# Redesigning a minibinder against a bacterial guanylyltransferase

The target was 3-phospho-D-glycerate guanylyltransferase from a Rhodospirillaceae bacterium, or possibly one domain of it. Its binding site combined the end of one helix, the loop following it, and the first turns of another helix.

Target sequence: MWAVLPAKDFRNAKKRLSPALSPQERQSLFAIMLEDVLEAAVNAPSLDGVMVVTRDPQAASLARKYNVEVNNEPSNDGQSAAVARAVYQLNQSRRNGILTLPGDTPNLRSSEIEAIIAKHPPGPAMSIVPSHDKLGSNCIALTPPNLIPFHFGHESFQPHLDEATKRHIDPVVHLDLPGIGLDIDTPADLVRFLREDGETRTHKYLRESGIAKNFLSKQNMPGTA

Starting binder, 82 residues: MPDFASMSDRELDEFIRRAARSGELPDVADFRLAMVIAMERAHASGRDLEELEDILLAYVERHGSSPALERLLRLLRRKRRR

Predicted starting complex, target first:
């Protein structure tokens, strides 16, 4: 099983945080979140390797700091195209499975990756973790790596389930993994993340930069929940 | 597969020690998951990881090793030095 981590361009990262964070703060936050995800991935003993797919030199440099493979994208064609490139490379290397990870889930634990892999059936098989709102796809594990086409983007959870149905595969759905389930995209997500004290690099950055104090002092709430 | 994430520290410790001492635990993936959770809990609380390394070595001696168990051992040893 290889982890595949698409990493978007840091300069344009997390635009929905722009009302609350400067461009420099968003860029720093995204880099630090990616570092937390990489640490969790390299510390998951059931992963045979980790691959970052990116065209961003900062993401590539960060991946090399963790001794993970880098697949350089020629263009920014979106998350599905990035993962498809990794699938092609891993199939050429005869790897038997992939597990996709987002770069914006800083509470990801290595034990969550291990739990997904422990329940993943012998192939052909799919395991999936939705986003916390049950609309997106925060993790997809596939055996073989090319089992389905990817539909990352708006409300991708059901489209991925539909691909399994077409292939007569009963997917393993993980509804209650709190680390990988919390992607940080909006100010409400950031408030949700900060409500629990933690020792991630992301927690430390938000405390030391003063960002956490600003959010908690204003009593900002998650969306409508 | 047991719900290791909801186990107390004592329940989890009893599970991993029993697996290392006997052949009664049939699934290495369950042992590996339980060990990773135990390691994360101990590290977060500042507890020493020496006992977890000893349990893993006993398991490997009794049941054999794998690439994943070797990676887990290297991880435990790395975190102990810190």
């Amino acid at each position: 099983m290889w982890a595949v981590l698409p990493a978007k361009d840091f300069r344009n990262a997390k635009k929905r945080l722009s009302p609350a964070l400067s461009p420099q703060e968003r860029q720093s936050l995204f880099a630090i979140m990616l570092e937390d995800v990489l640490e969790a991935a390299v510390n998951a003993p059931s992963l045979d390797g980790v691959m970052v797919v990116t065209r961003d030199p900062q993401a590539a440099s960060l991946a090399r700091k963790y001794n993970v493979e880098v697949n350089n994208e020629p263009s920014n064609d979106g998350q599905s195209a990035a993962v498809a490139r990794a699938v092609y490379q891993l199939n050429q290397s005869r790897r038997n499975g992939i597990l996709t990870l987002p770069g914006d889930t800083p509470n990801l634990r290595s034990s969550e990756i291990e739990a997904i892999i422990a329940k993943h059936p012998p192939g052909p098989a799919m395991s999936i973790v939705p986003s916390h709102d049950k609309l997106g796809s925060n993790c997809i594990a596939l055996t073989p790596p090319n089992l389905i086409p990817f539909h990352f983007g708006h409300e991708s959870f059901q489209p991925h389930l539909d691909e399994a149905t077409k292939r007569h595969i009963d997917p393993v759905v993980h509804l209650d993994l709190p680390g990988i389930g919390l992607d940080i995209d909006t100010p409400a997500d950031l408030v949700r993340f900060l409500r629990e004290d933690g020792e991630t690099r992301t927690h430390k950055y938000l405390r030391e930069s003063g960002i956490a104090k600003n959010f908690l002092s204003k009593q900002n709430m998650p969306g409508t929940a | 597969m047991p719900d290791f994430a909801s186990m107390s520290d004592r329940e989890l410790d009893e599970f991993i020690r029993r697996a290392a001492r006997s052949g009664e635990l049939p699934d290495v993936a369950d042992f590996r998951l339980a060990m990773v959770i135990a390691m994360e809990r101990a590290h977060a609380s500042g507890r020493d990881l020496e006992e977890l390394e000893d349990i893993l070595l006993a398991y490997v001696e009794r049941h054999g090793s794998s690439p994943a168990l070797e990676r887990l051992l290297r991880l435990l040893r790395r975190k102990r030095r810190r």

The binder's helix 2 lay along the target helix beginning at Ser110, while its helix 4 met the target stretch from Asn43 to Asp48. Each round tested replacements on the best design so far, called the reference. All structures and binding outcomes described here were computed, and none was measured in an experiment.

## Round 1: Leu72Ile + Leu75Ile

In binder helix 4, Leu72 rested on target Pro45 and Leu75 on target Asn43. With both changed to isoleucine, the modelled interaction got weaker. Each kept its partner, but binder Met1, Ala29 and Arg32 lost their packing against target Lys119, Ala118 and Pro45, respectively. Branching closer to the backbone may have shifted the binder slightly, though either replacement could have been responsible.

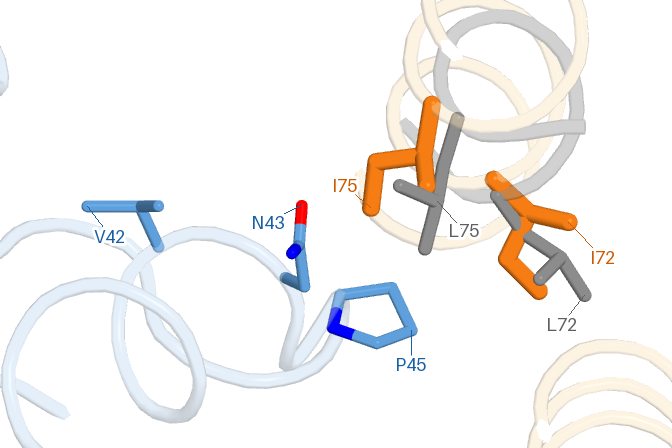
Leu72Ile + Leu75Ile near target Val42, Asn43 and Pro45, with old side chains gray, new ones orange and target residues blue. Dashes in these pictures mark polar contacts in a single prediction; the description keeps to bonds found in a majority of the models.

## Round 2: Arg71Tyr

Arg71, also in helix 4, lay against target Pro45, hydrogen-bonded to the backbone of Pro45 and Leu47, and formed a salt bridge with Asp48. Tyrosine brought a large predicted loss. The binder could no longer be placed reliably, probably because a rigid, neutral ring cannot supply arginine's charge and multiple hydrogen-bond donors.

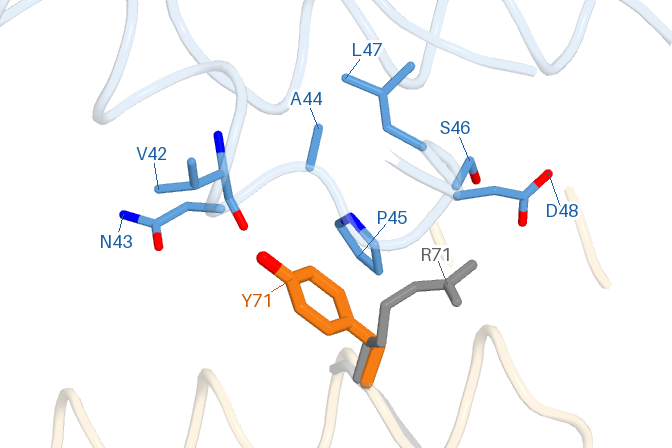
Arg71Tyr, laid onto the reference pose, beside target residues Val42 through Asp48.

## Round 3: Arg78Met

Farther along helix 4, Arg78 only grazed target Asn43. Methionine scored about level with the reference and was not kept. It made no lasting target contact, suggesting that the arginine had contributed little in this design.

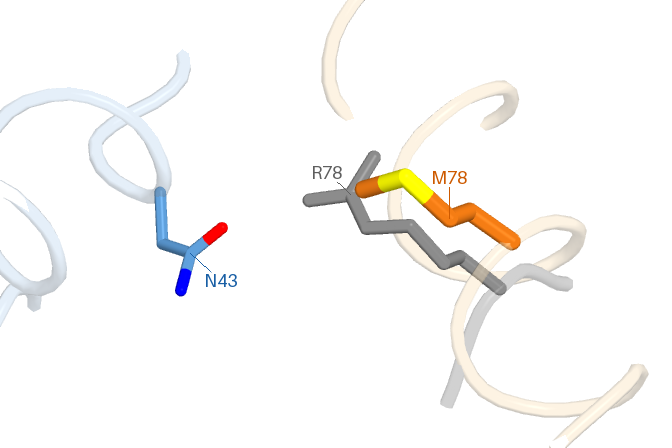
Arg78Met with target Asn43.

## Round 4: Glu40Thr

Glu40 in binder helix 2 hydrogen-bonded to the backbone of target Ser110 and Ser111, and also packed against Ser111 and bonded to its side chain. Predicted affinity was far lower with threonine, and no dependable binding pose emerged. Backbone NH groups exposed at the start of a helix suit a carboxylate well, and threonine was probably too short to cap them, besides lacking the charge.

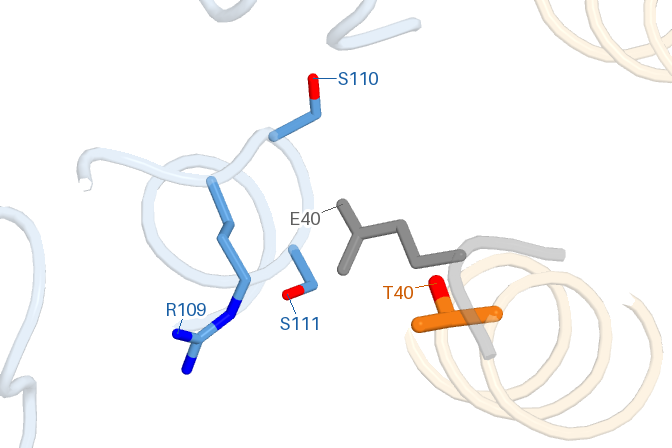
Glu40Thr with target Arg109, Ser110 and Ser111.

## Round 5: Arg32Lys + Glu40Gln

Arg32 in helix 2 touched target Pro45, hydrogen-bonded to Ser46 and formed a salt bridge with Glu114, while binder Glu40 held the target's Ser110 and Ser111. The modelled interface deteriorated sharply with this pair. Lys32 retained only the bond to Ser46, and Gln40 only one to Ser111. Losing the salt bridge and the backbone bonds could both have mattered, but their costs could not be separated.

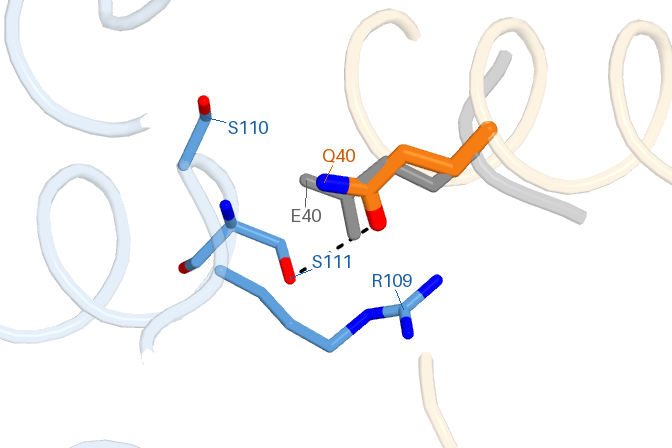
Glu40Gln with target Arg109, Ser110 and Ser111.

## Round 6: Ile37Tyr

Ile37 in helix 2 made only glancing contact with target Ser111. The tyrosine variant scored far below the reference. Its ring did pack against Ser111, so the contacts did not explain the result. One possibility was that the added bulk strained the fit of helix 2.

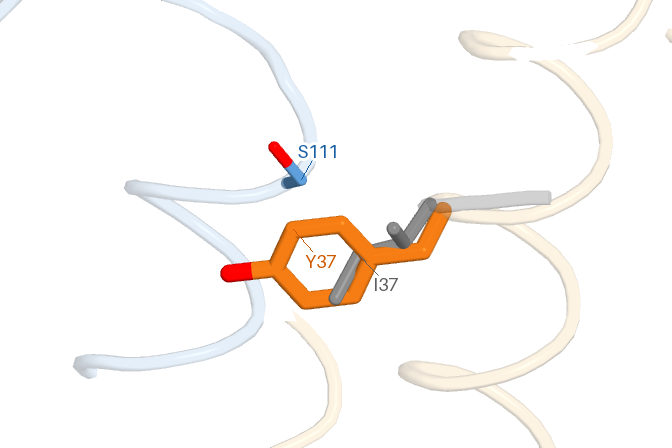
Ile37Tyr with target Ser111.

## Round 7: Leu72Phe

Binder Leu72, which sat against target Pro45, became phenylalanine. Predicted affinity was essentially unchanged, and leucine stayed. The ring met the same proline, suggesting room for a larger hydrophobic group but little reward for it.

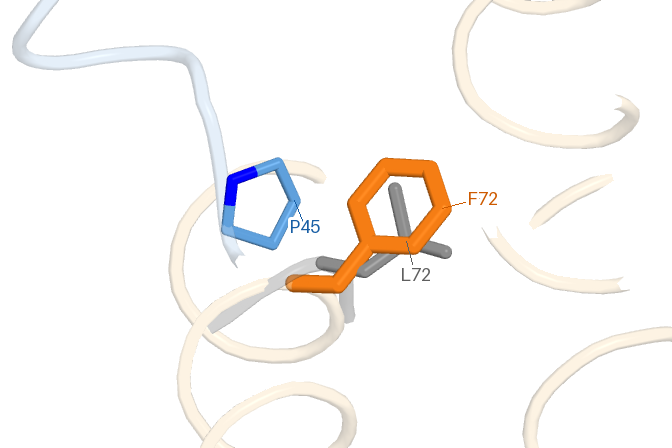
Leu72Phe with target Pro45.

## Round 8: Leu72Glu + Arg78Gln

This pair altered the binder's Leu72, on target Pro45, and its Arg78, at the fringe of target Asn43. The result was a large predicted loss, with the binder's placement left uncertain. Since position 78 had tolerated methionine, a charge in the nonpolar contact at position 72 was the likelier cause, although it was not tested alone.

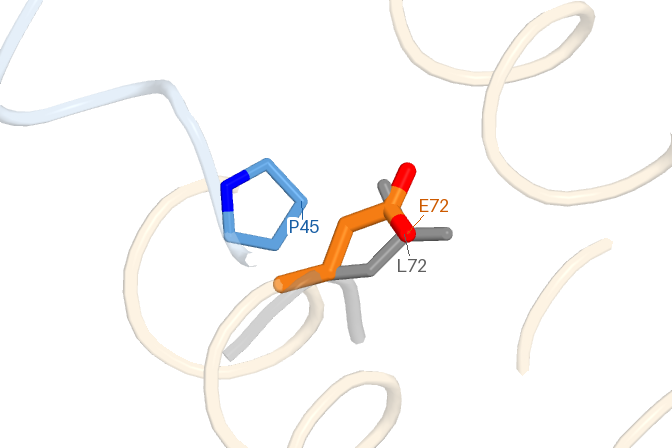
Leu72Glu with target Pro45.

## Round 9: Leu75Ile + Arg82Gln

Binder Leu75 leaned on target Asn43, whereas Arg82, the binder's last residue, had no consistent partner on the target. The modelled interface improved, and this variant replaced the starting design as the reference. Ile75 reached both Asn43 and Pro45, binder Lys79 gained contact with Asn43, and Gln82 stayed free of the target. Broader packing by helix 4 was a plausible explanation, but neither replacement was isolated. Leu75Ile had also been part of the predicted loss in round 1, so the accompanying change appeared to matter.

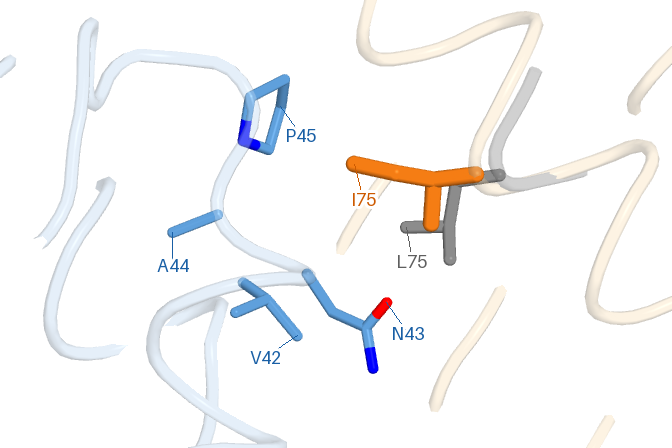
Leu75Ile with target Val42, Asn43, Ala44 and Pro45.

## Round 10: Glu40Lys + Ile75Val

In the new reference, binder Glu40 kept its serine contacts and also lay against target Arg109, while binder Ile75 spanned Asn43 and Pro45. Replacing both made the modelled interaction much weaker and left no well-defined pose. Lysine probably suited neither the backbone NH groups nor the positive Arg109. Valine may also have reduced the packing at position 75.

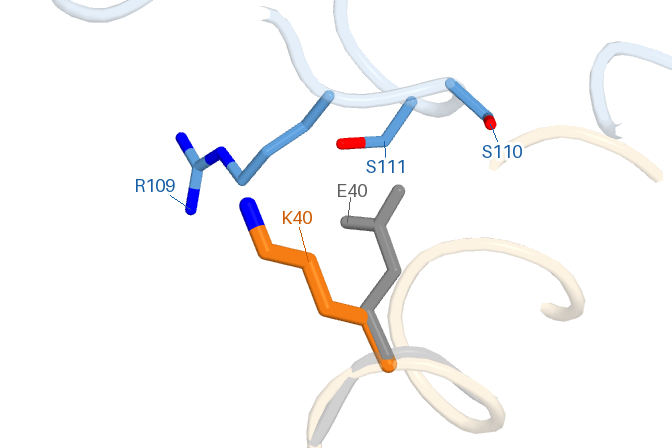
Glu40Lys, laid onto the reference pose, with target Arg109, Ser110 and Ser111.

## Round 11: Val36Gly

Val36 in helix 2 bridged the two parts of the site, touching target Pro45, Ser110, Ser111 and Glu114. With glycine, predicted affinity was far lower, and the binder had no convincing position on the target. Removing the side chain likely left a central gap, and glycine's flexibility may have loosened the helix too.

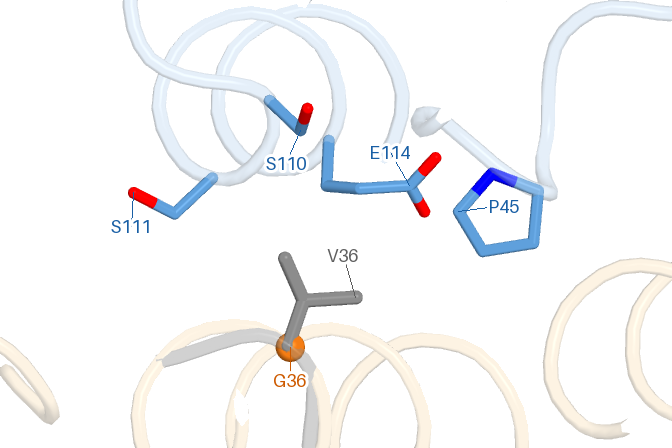
Val36Gly, laid onto the reference pose, with target Pro45, Ser110, Ser111 and Glu114.

## Round 12: Leu33Thr + Glu40Asp

Binder Leu33 covered target Ser111, Glu114 and Ala115, two turns along helix 2 from the capping Glu40. This variant scored far below the reference. Thr33 merely brushed Glu114, and Asp40 held no stable target contact. Binder Met1 also lost target Lys119, and Val36 lost Glu114. Both shorter side chains seemed to lack the necessary reach, even though aspartate preserved the charge.

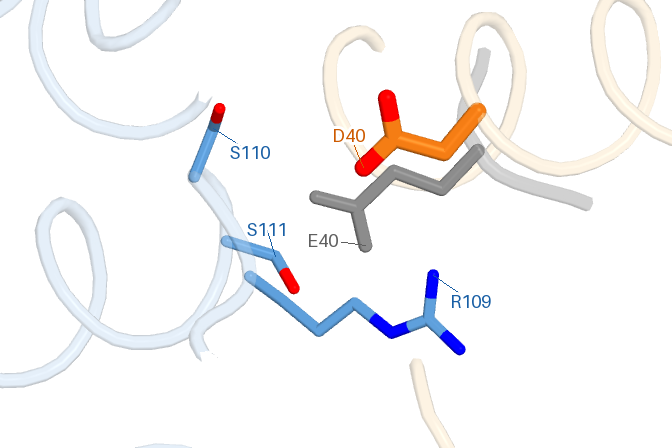
Glu40Asp with target Arg109, Ser110 and Ser111.

## Round 13: Leu52Ile + Arg71Ala

Leu52 in binder helix 3 had no regular target contact, while Arg71 gripped the target loop at Pro45, Leu47 and Asp48. The modelled interface deteriorated. Ala71 still touched Pro45, but the hydrogen bonds and salt bridge were gone. That was the likely cause, although an effect of Ile52 could not be excluded. The predicted loss was milder than with tyrosine in round 2, perhaps because alanine was easier to accommodate.

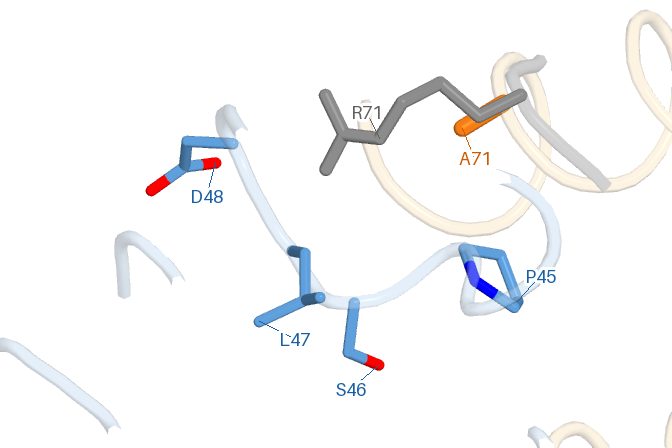
Arg71Ala with target Pro45, Ser46, Leu47 and Asp48.

## Round 14: Ala5Phe

Ala5, in the binder's N-terminal loop, made no persistent contact with the target. Phenylalanine gave a predicted gain and was carried into the reference. Its ring settled against target Ser111, Ala115 and Leu177, probably burying a largely nonpolar patch beyond alanine's reach.

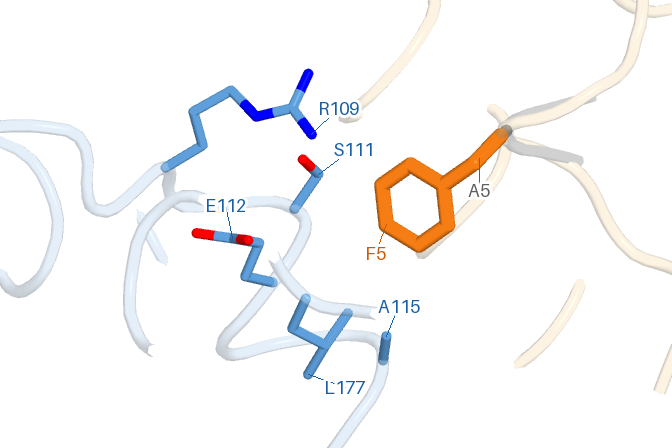
Ala5Phe with target Arg109, Ser111, Glu112, Ala115 and Leu177.

## Round 15: Glu70Asp

Glu70 in helix 4 did not steadily engage the target. Aspartate left the modelled interaction about the same and was not adopted. It found no target partner either, which probably explained why shortening this acid mattered so little.

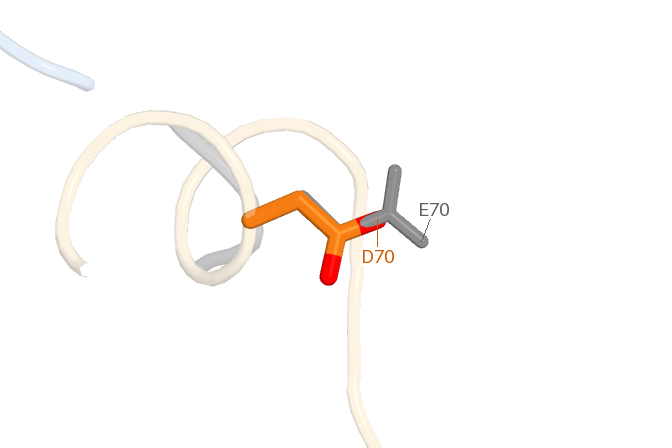
Glu70Asp, with no target residue close enough to be drawn.

## The final design

The best design came from round 14 and carried Ala5Phe + Leu75Ile + Arg82Gln. It scored far above the start, and its interface was predicted with confidence. In that model, binder Arg78 also hydrogen-bonded to target Asn43.

Final sequence: MPDFFSMSDRELDEFIRRAARSGELPDVADFRLAMVIAMERAHASGRDLEELEDILLAYVERHGSSPALERLLRILRRKRRQ

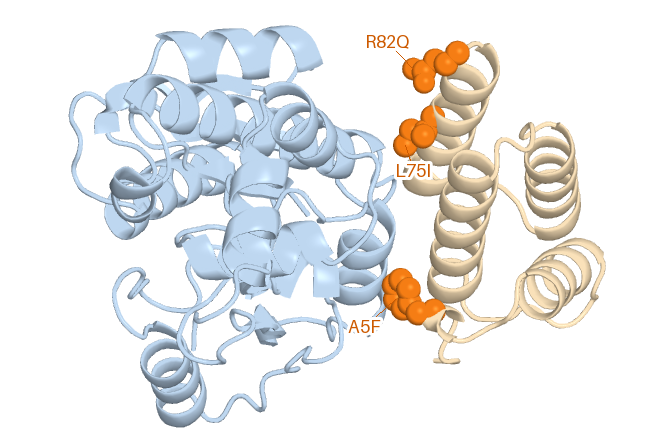
The final complex, with the target pale blue, the binder pale orange and side chains that differ from the start as orange spheres.

## What this target wants from a binder

The predictions favored two polar anchors on the binder: a glutamate at position 40 to cap the target helix at Ser110 and Ser111, and an arginine at 71 to engage the loop backbone and Asp48. Binder Arg32 added a link between target Ser46 and Glu114, though it was never replaced alone.

Around these anchors, the models favored nonpolar packing. Binder Val36 filled the center, Leu33 lay along the target helix, and either leucine or phenylalanine served at 72 against target Pro45. Ile75, favored in combination with Gln82, covered target Asn43 and Pro45, and Phe5 extended the interface to target Leu177.

The predictions argued against shortening, neutralizing or reversing the charge of Glu40, giving up Arg71, and placing glycine at 36 or tyrosine at 37. Paired replacements also cast doubt on threonine at 33 and on glutamate or isoleucine at 72.